Reshaping a minibinder against a fungal helicase domain protein

The target is the SF4 helicase domain-containing protein from Clavispora lusitaniae.

Target sequence: MLLHLSPADGIIPCLLEVFAIIQADYTSGERIVYFNNTTSGALLRAMAESDRAWVEDEKVLKSFEYERVSDLFELAEKLRQGADLVIIERLDRIARESGPESYNRQNEAVAEIMNLLPDDAVFIDDWAYLEEYYSFDE

Starting binder: MASKDRFKALIRMLKWFIRNVFRRSSSSSSSSSSSARSLAKEILEELKEIADDYGDDRFKEIIDELLEVLEDEDDDDEIYERFKKILKEFMERL

Predicted starting complex, target first:
């Protein structure tokens, strides 16, 4: 499962979809990693206000990780550690922070990230580049 | 059974996020220490804003204690142990 969710109407609806996926399929202590390069505030508020059982389940919380990454190369390095579900918020922003050094290296770095993903991954952004070069599920 | 679950969930999330940040920093090399403290401070300030919105002075007070630890200590292991102690003592008073 590879999803591309648009935060155009706000990030909270995207987080609610992610939380539904976690509740449906990821409550047995599977490793879940949420990546961004901004703040954790929206994630924290969504978790605090969620009615989902998993947000109160210590077994799930022990295996739920948040990582802030500075660029695509750090993201790739973290993805090599492995996970069962990966959520990446604003890959376009992470790419932009990488970008001063090479445009061609950006394309290679994104391709490497796509190859390092587990079977289940969610992107939250409006980056047309991803839709142009990769296929996503409904 | 539900109306106080949010506060307990916030405390649980705080402990989990701080543990996650410092545990992963301990696994990595040297520059991670500065990043881990910066991330922990940012998370604590976000949680303080949430506590302020909820009008919960007790949660804000514990966050201020945790922020003071970050100003006082430079060693990640010592920070983590002090965080655990502060949270444990706070949970015992509830």
């Amino acid at each position: 499962m590879l999803l591309h969710l648009s935060p155009a109407d706000g990030i909270i609806p995207c987080l609610l979809e992610v939380f539904a996926i976690i509740q449906a399929d990821y409550t047995s202590g599977e490793r879940i990693v949420y990546f961004n390069n901004t703040t954790s505030g929206a994630l924290l508020r969504a978790m605090a206000e969620s009615d989902r059982a998993w947000v109160e389940d210590e077994k799930v919380l022990k295996s739920f990780e948040y990582e802030r990454v500075s660029d695509l190369f750090e993201l790739a390095e973290k993805l090599r550690q492995g996970a069962d579900l990966v959520i990446i918020e604003r890959l376009d922003r992470i790419a932009r922070e990488s970008g001063p050094e090479s445009y061609n290296r950006q394309n290679e770095a994104v391709a490497e990230i796509m190859n390092l993903l587990p079977d289940d991954a969610v992107f939250i952004d409006d980056w047309a580049y991803l839709e142009e070069y990769y296929s996503f599920d409904e | 059974m539900a109306s106080k679950d949010r506060f307990k969930a916030l405390i649980r999330m705080l402990k989990w996020f701080i543990r996650n940040v410092f545990r992963r920093s301990s696994s990595s090399s040297s520059s991670s220490s500065s990043s881990a403290r910066s991330l922990a401070k940012e998370i604590l300030e976000e949680l303080k804003e949430i506590a302020d919105d909820y009008g919960d002075d007790r949660f804000k007070e514990i966050i201020d204690e945790l922020l003071e630890v970050l100003e006082d200590e430079d060693d990640d292991d010592e920070i983590y142990e002090r965080f655990k102690k502060i949270l444990k003592e706070f949970m015992e008073r509830l």

All structures and binding outcomes here are computed predictions, and none has been measured.

We begin with D5P + R23A + R24W. The binder's Asp5 has no steady contact, and its Arg23 grazes target Glu65. Its Arg24 forms salt bridges with target Glu65 and Glu67 but sits near the like-charged Arg31. Predicted binding is essentially unchanged. Of the new residues, only Trp24 reaches the target, brushing Tyr66. Perhaps losing the repulsion offsets losing the salt bridges. The starting binder remains our working design.

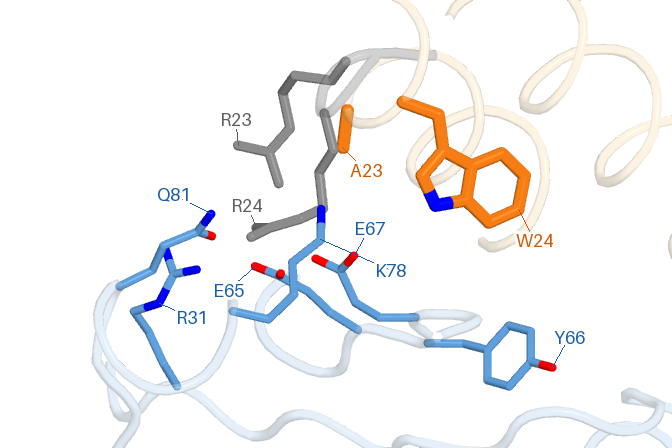
R24W and R23A near target Arg31, Glu65, Tyr66 and Glu67, with old side chains gray, new ones orange and target residues blue. Only one of the repeated predictions is pictured each time, with dashes for its possible hydrogen bonds; a bond that most other predictions lack is treated as absent in the text.

Trial 2 is M1K + R6K + E46D. The binder's Met1 and Arg6 make no lasting contact, while its Glu46 rests on target Gly41. This set is predicted to improve binding. Neither lysine engages the target, but Asp46 hydrogen-bonds to the side chain of target Ser40 and the backbone of Ser40 and Gly41. The shorter acid seems well placed to cap the start of that helix, although it is not tested alone. We carry all three replacements forward.

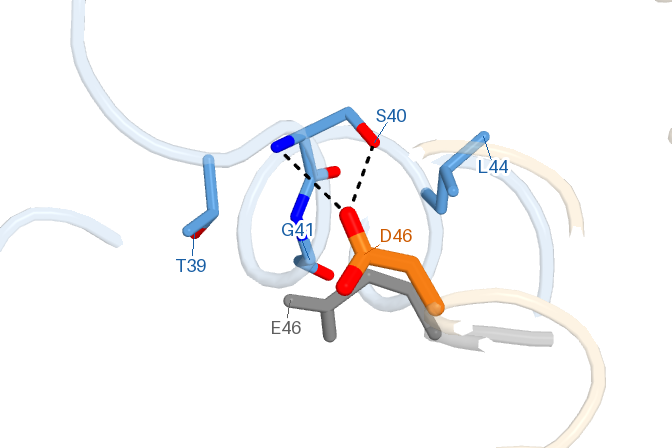
E46D beside target Ser40 and Gly41.

Next comes W16I + S28D + E42W. The binder's Trp16 lies against target Leu44, Met47, Leu61, Phe64 and Tyr66, and hydrogen-bonds to the Phe64 backbone. Binder Ser28 skims target Lys78, and binder Glu42 pairs with target Arg68. The combination is expected to hurt badly, and no reliable complex emerges. Isoleucine can supply neither tryptophan's broad surface nor its hydrogen bond, a plausible cause among the three changes.

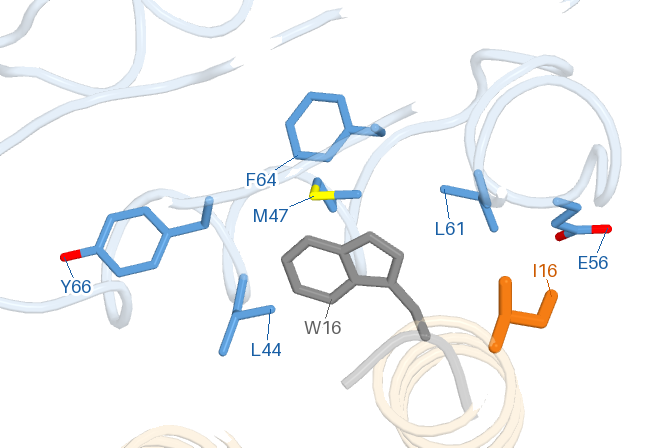
W16I among target Leu44, Met47, Leu61, Phe64 and Tyr66.

Trial 4, W16Y + N20Y, changes that same tryptophan along with binder Asn20, which touches target Lys62. The pair is predicted to impair binding severely. Tyr16 keeps only target Leu61, and Tyr20 leans on target Glu65. An aromatic ring alone apparently cannot reproduce tryptophan's fit, though the bulkier residue at 20 may contribute.

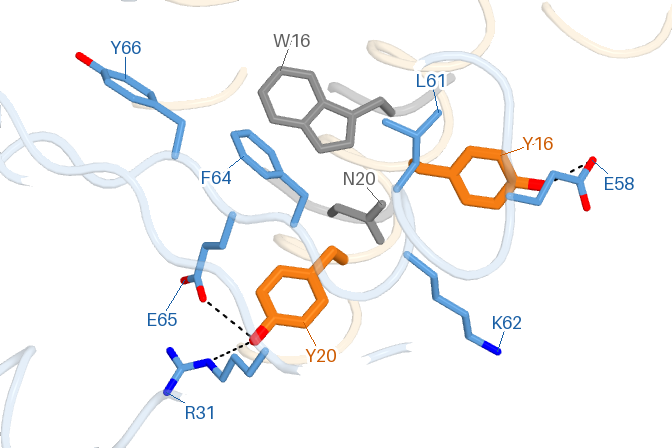
W16Y and N20Y near target Leu61, Lys62, Phe64 and Glu65.

R24Q + E42I + D53H alters the binder's salt bridges from Arg24 to target Glu65, Glu42 to target Arg68, and Asp53 to target Arg45. We expect this to hurt considerably. The binder shifts, Gln24 meets target Glu67, Ile42 meets target Thr39, and His53 finds no stable partner. Since Arg24 was dispensable in trial 1, the two lost acids are the likelier explanation.

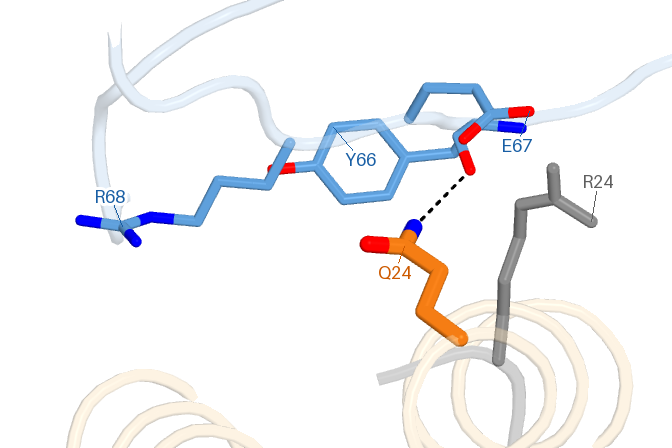
R24Q near target Glu67, with the old binder laid onto the new pose.

In trial 6 we have D46Q + L47M + D53I. The binder's Asp46 holds target Ser40 and Gly41, its Leu47 sits against target Leu44, and its Asp53 pairs with target Arg45. These replacements are predicted to impair binding. Met47 of the binder preserves the Leu44 contact, but Gln46 touches target Gly41 without hydrogen bonds, and Ile53 is disengaged. The lost polar interactions probably outweigh new hydrogen bonds from binder Asn20 and Glu42.

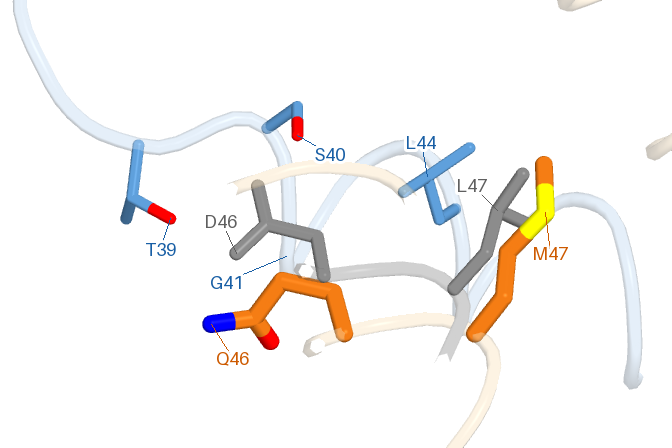
D46Q and L47M beside target Ser40, Gly41 and Leu44.

Now consider R19K + R24S + L47V. Binder Arg19 and Arg24 form salt bridges with target Glu58 and Glu65, respectively, and binder Leu47 contacts target Leu44. The prediction is that binding is greatly impaired. Lys19 and Ser24 lose contact, although binder Arg23 takes over the Glu65 bridge. Val47 hardly reaches target Leu44, suggesting that valine is too short here.

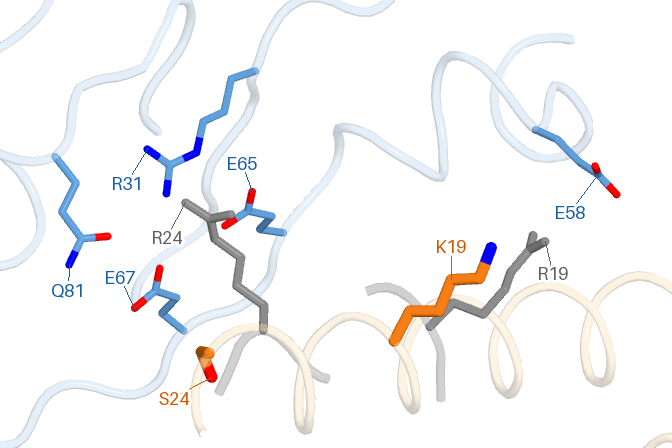
R24S and R19K near target Arg31, Glu58 and Glu65.

Trial 8 is I43K + I50A. The binder's Ile43 rests on target Tyr66, and its Ile50 on target Leu44 and Arg45. Together they are expected to hurt a great deal, leaving no trustworthy pose. Putting a charge in one hydrophobic contact while shrinking another may undermine the second helix's grip.

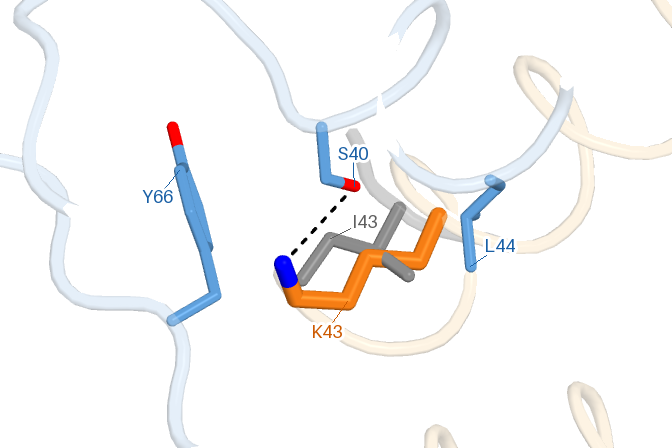
I43K near target Ser40, Leu44 and Tyr66.

With D46H + Y54K, we change binder Asp46, bonded to target Ser40 and Gly41, and binder Tyr54, hydrogen-bonded to target Glu49. Binding is predicted to be sharply impaired. In a shifted pose, His46 retains only the hydrogen bond to the target's Ser40 backbone. Lys54 gains a salt bridge with target Glu49 but crowds target Arg45, so repulsion may cancel its benefit.

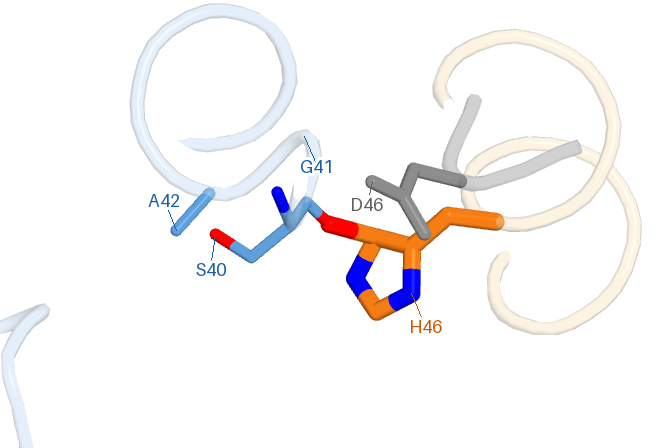
D46H beside target Ser40 and Gly41, with the old binder laid onto the new pose.

Trial 10, W16Y + R24Q, revisits binder Trp16 on the target's hydrophobic patch and binder Arg24 at target Glu65. This pairing is expected to hurt. The pose moves, and Tyr16 hydrogen-bonds to target Glu58 and touches Leu61 and Lys62, while Gln24 only grazes target Glu67 and Lys78. As in trial 4, tyrosine gives up most of the patch, which likely explains the loss.

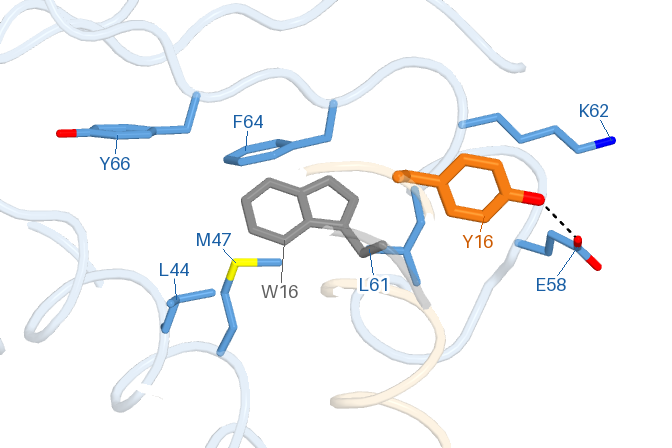
W16Y among target Glu58, Leu61, Lys62 and Phe64.

We turn to R12K + N20P + Y54K. Binder Arg12 hydrogen-bonds to the backbone of target Val55 and lies along Val55, Glu56 and Leu61. Binder Asn20 touches target Lys62, and binder Tyr54 bonds to target Glu49. The trio is predicted to impair binding drastically, with no dependable pose. Proline could disrupt the first helix, though either lysine may share the blame.

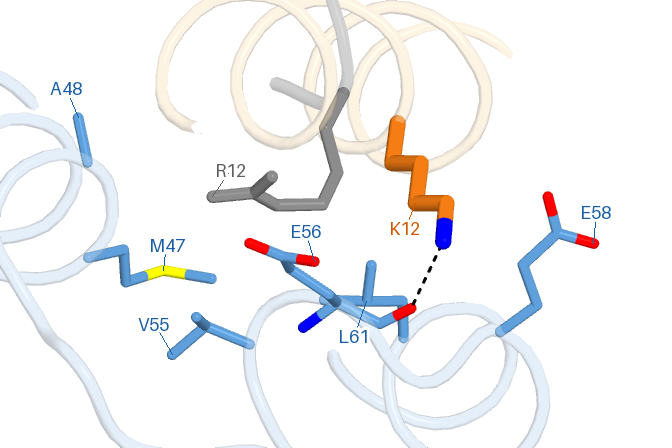
R12K near target Val55, Glu56 and Leu61.

Trial 12 brings R12N + M13I + L39D. Besides Arg12 at target Val55, it changes binder Met13, on target Leu44 and Met47, and binder Leu39, on target Arg68. The expectation is that this hurts. Asn12 scarcely reaches target Val55 and Glu56, Ile13 trades target Leu44 for Ala48, and Asp39 forms no salt bridge with target Arg68. Shorter side chains seem to leave this surface less well covered.

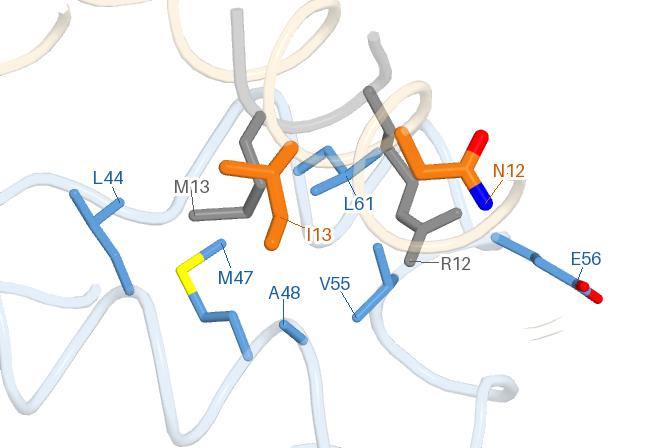
R12N and M13I near target Leu44, Met47, Ala48, Val55 and Glu56.

In S30K + L47V + I50L, binder Ser30 starts out hydrogen-bonded to target Lys78, Leu47 touches target Leu44, and Ile50 touches target Leu44 and Arg45. This is predicted to impair binding heavily. The binder repositions, Lys30 has no steady partner, and Val47 again almost loses target Leu44. Leu50 keeps both contacts, so suspicion falls on the other two replacements.

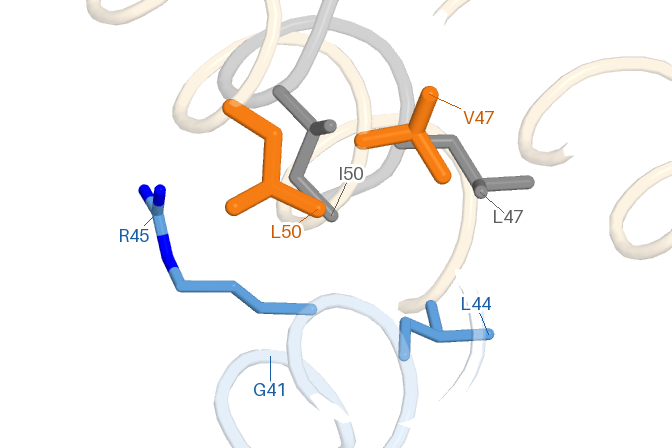
I50L and L47V against target Leu44 and Arg45.

Trial 14, E42L + D53Y, replaces the binder acids paired with target Arg68 and Arg45. It is expected to hurt substantially. Leu42 just brushes target Thr39, and Tyr53 just brushes target Arg45 and Glu49. Echoing trial 5, this suggests that at least one of these salt bridges matters.

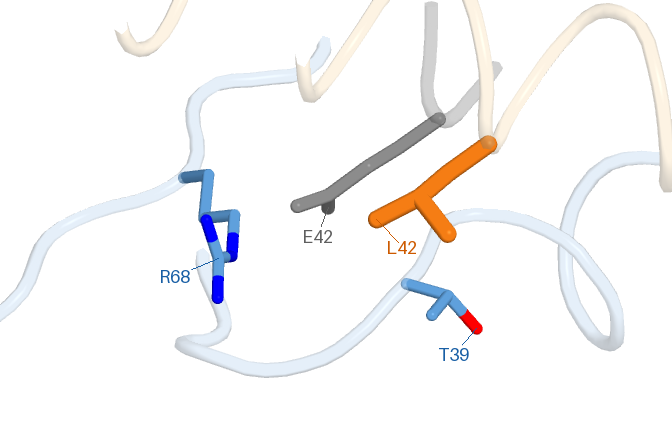
E42L near target Thr39 and Arg68.

Then comes N20D + V21N + S31E. Binder Asn20 contacts target Lys62, while binder Val21 and Ser31 lightly touch target Tyr66 and Lys78, respectively. Predicted binding is severely impaired, and no credible complex forms. The modest original contacts do not explain so large an effect.

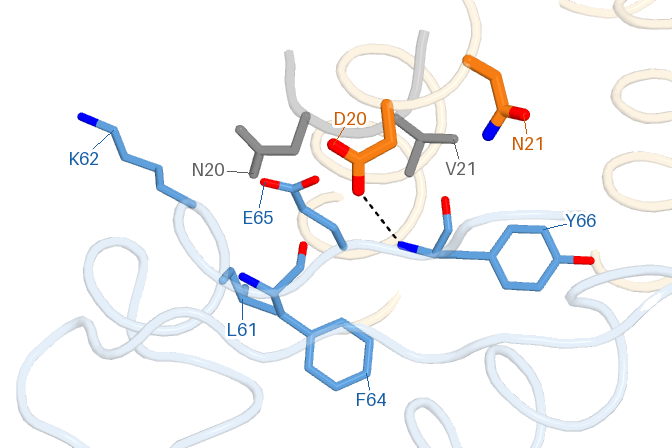
N20D and V21N near target Lys62, Glu65 and Tyr66.

Trial 16 is M13L + I50L. The binder's Met13 lies on target Leu44 and Met47, and its Ile50 on target Leu44 and Arg45. The pair is expected to help. Leu13 keeps both partners and adds target Ala48, Leu50 keeps its own, and binder Tyr54 now also nestles against target Glu49. Leucine favors helices and may fit this patch more snugly, but we cannot divide the credit. Both replacements enter the working design.

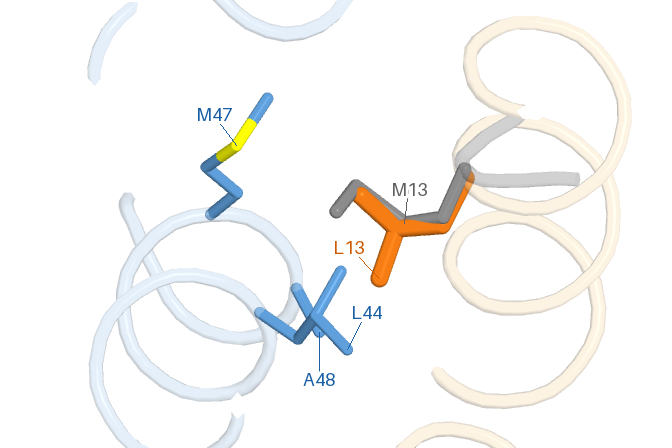
M13L against target Leu44, Met47 and Ala48.

On that background comes A9K + Y54D. Binder Ala9 touches target Ala48, and binder Tyr54 leans on and hydrogen-bonds to target Glu49. We predict that binding is strongly impaired. Lys9 gains a salt bridge with target Glu56 and hydrogen bonds to the target's Ala48 and Ser50 backbone, but Asp54 loses contact. Binder residues 12, 13 and 43 also lose interactions. The lysine may disturb its neighbors, and the aspartate may be repelled by target Glu49.

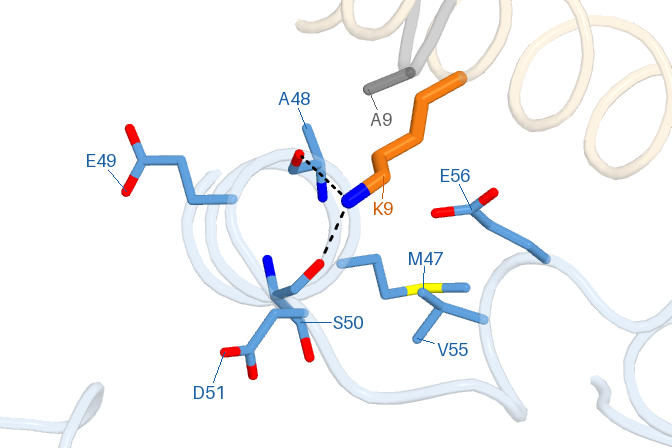
A9K near target Ala48, Ser50 and Glu56.

Trial 18 is R12K + D46Y + L50Q. Binder Arg12 holds target Val55 and Leu61 and now forms a salt bridge with Glu56. Binder Asp46 bonds to target Ser40 and Gly41, and binder Leu50 covers target Leu44 and Arg45. These changes are expected to hurt greatly, and no convincing pose remains. Disturbing polar anchors and a hydrophobic contact together is probably too much.

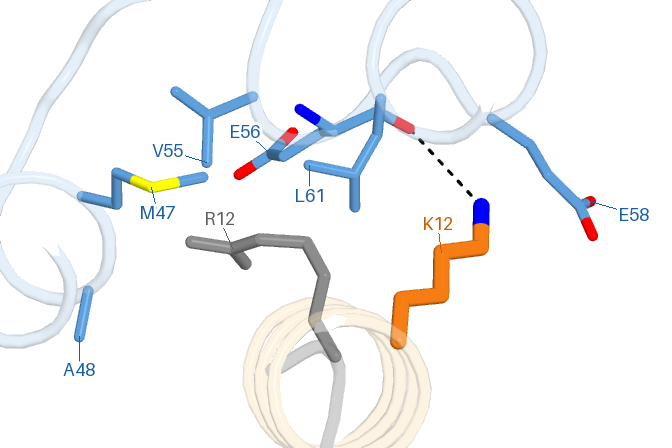
R12K near target Val55, Glu56 and Leu61.

The best design overall is therefore that of trial 16, carrying M1K + R6K + M13L + E46D + I50L. Its modelled interface is confident, and it is predicted to bind far better than the start.

Final binder: KASKDKFKALIRLLKWFIRNVFRRSSSSSSSSSSSARSLAKEILEDLKELADDYGDDRFKEIIDELLEVLEDEDDDDEIYERFKKILKEFMERL

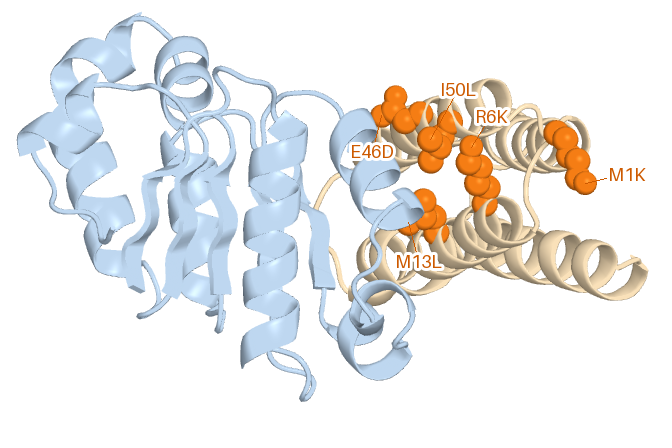
The final complex, with the target pale blue, the binder pale orange and side chains that differ from the start as orange spheres.

So what does this target want? The predictions favor a hydrophobic center, with binder Trp16 against target Met47, Leu61, Phe64 and Tyr66, binder leucines at 13, 47 and 50 around target Leu44, and binder Ile43 on target Tyr66. Around it, they favor a short acid at binder position 46 for target Ser40 and Gly41, and acids at 42 and 53 for target Arg68 and Arg45. They also favor binder Arg12 reaching target Val55 and Glu56, and binder Tyr54 at target Glu49, while position 24 looks more tolerant.

Because the replacements came in groups, these preferences are inferences. The predictions argue against shrinking or charging the central side chains, putting proline inside the first helix, and giving up established contacts for a new salt bridge.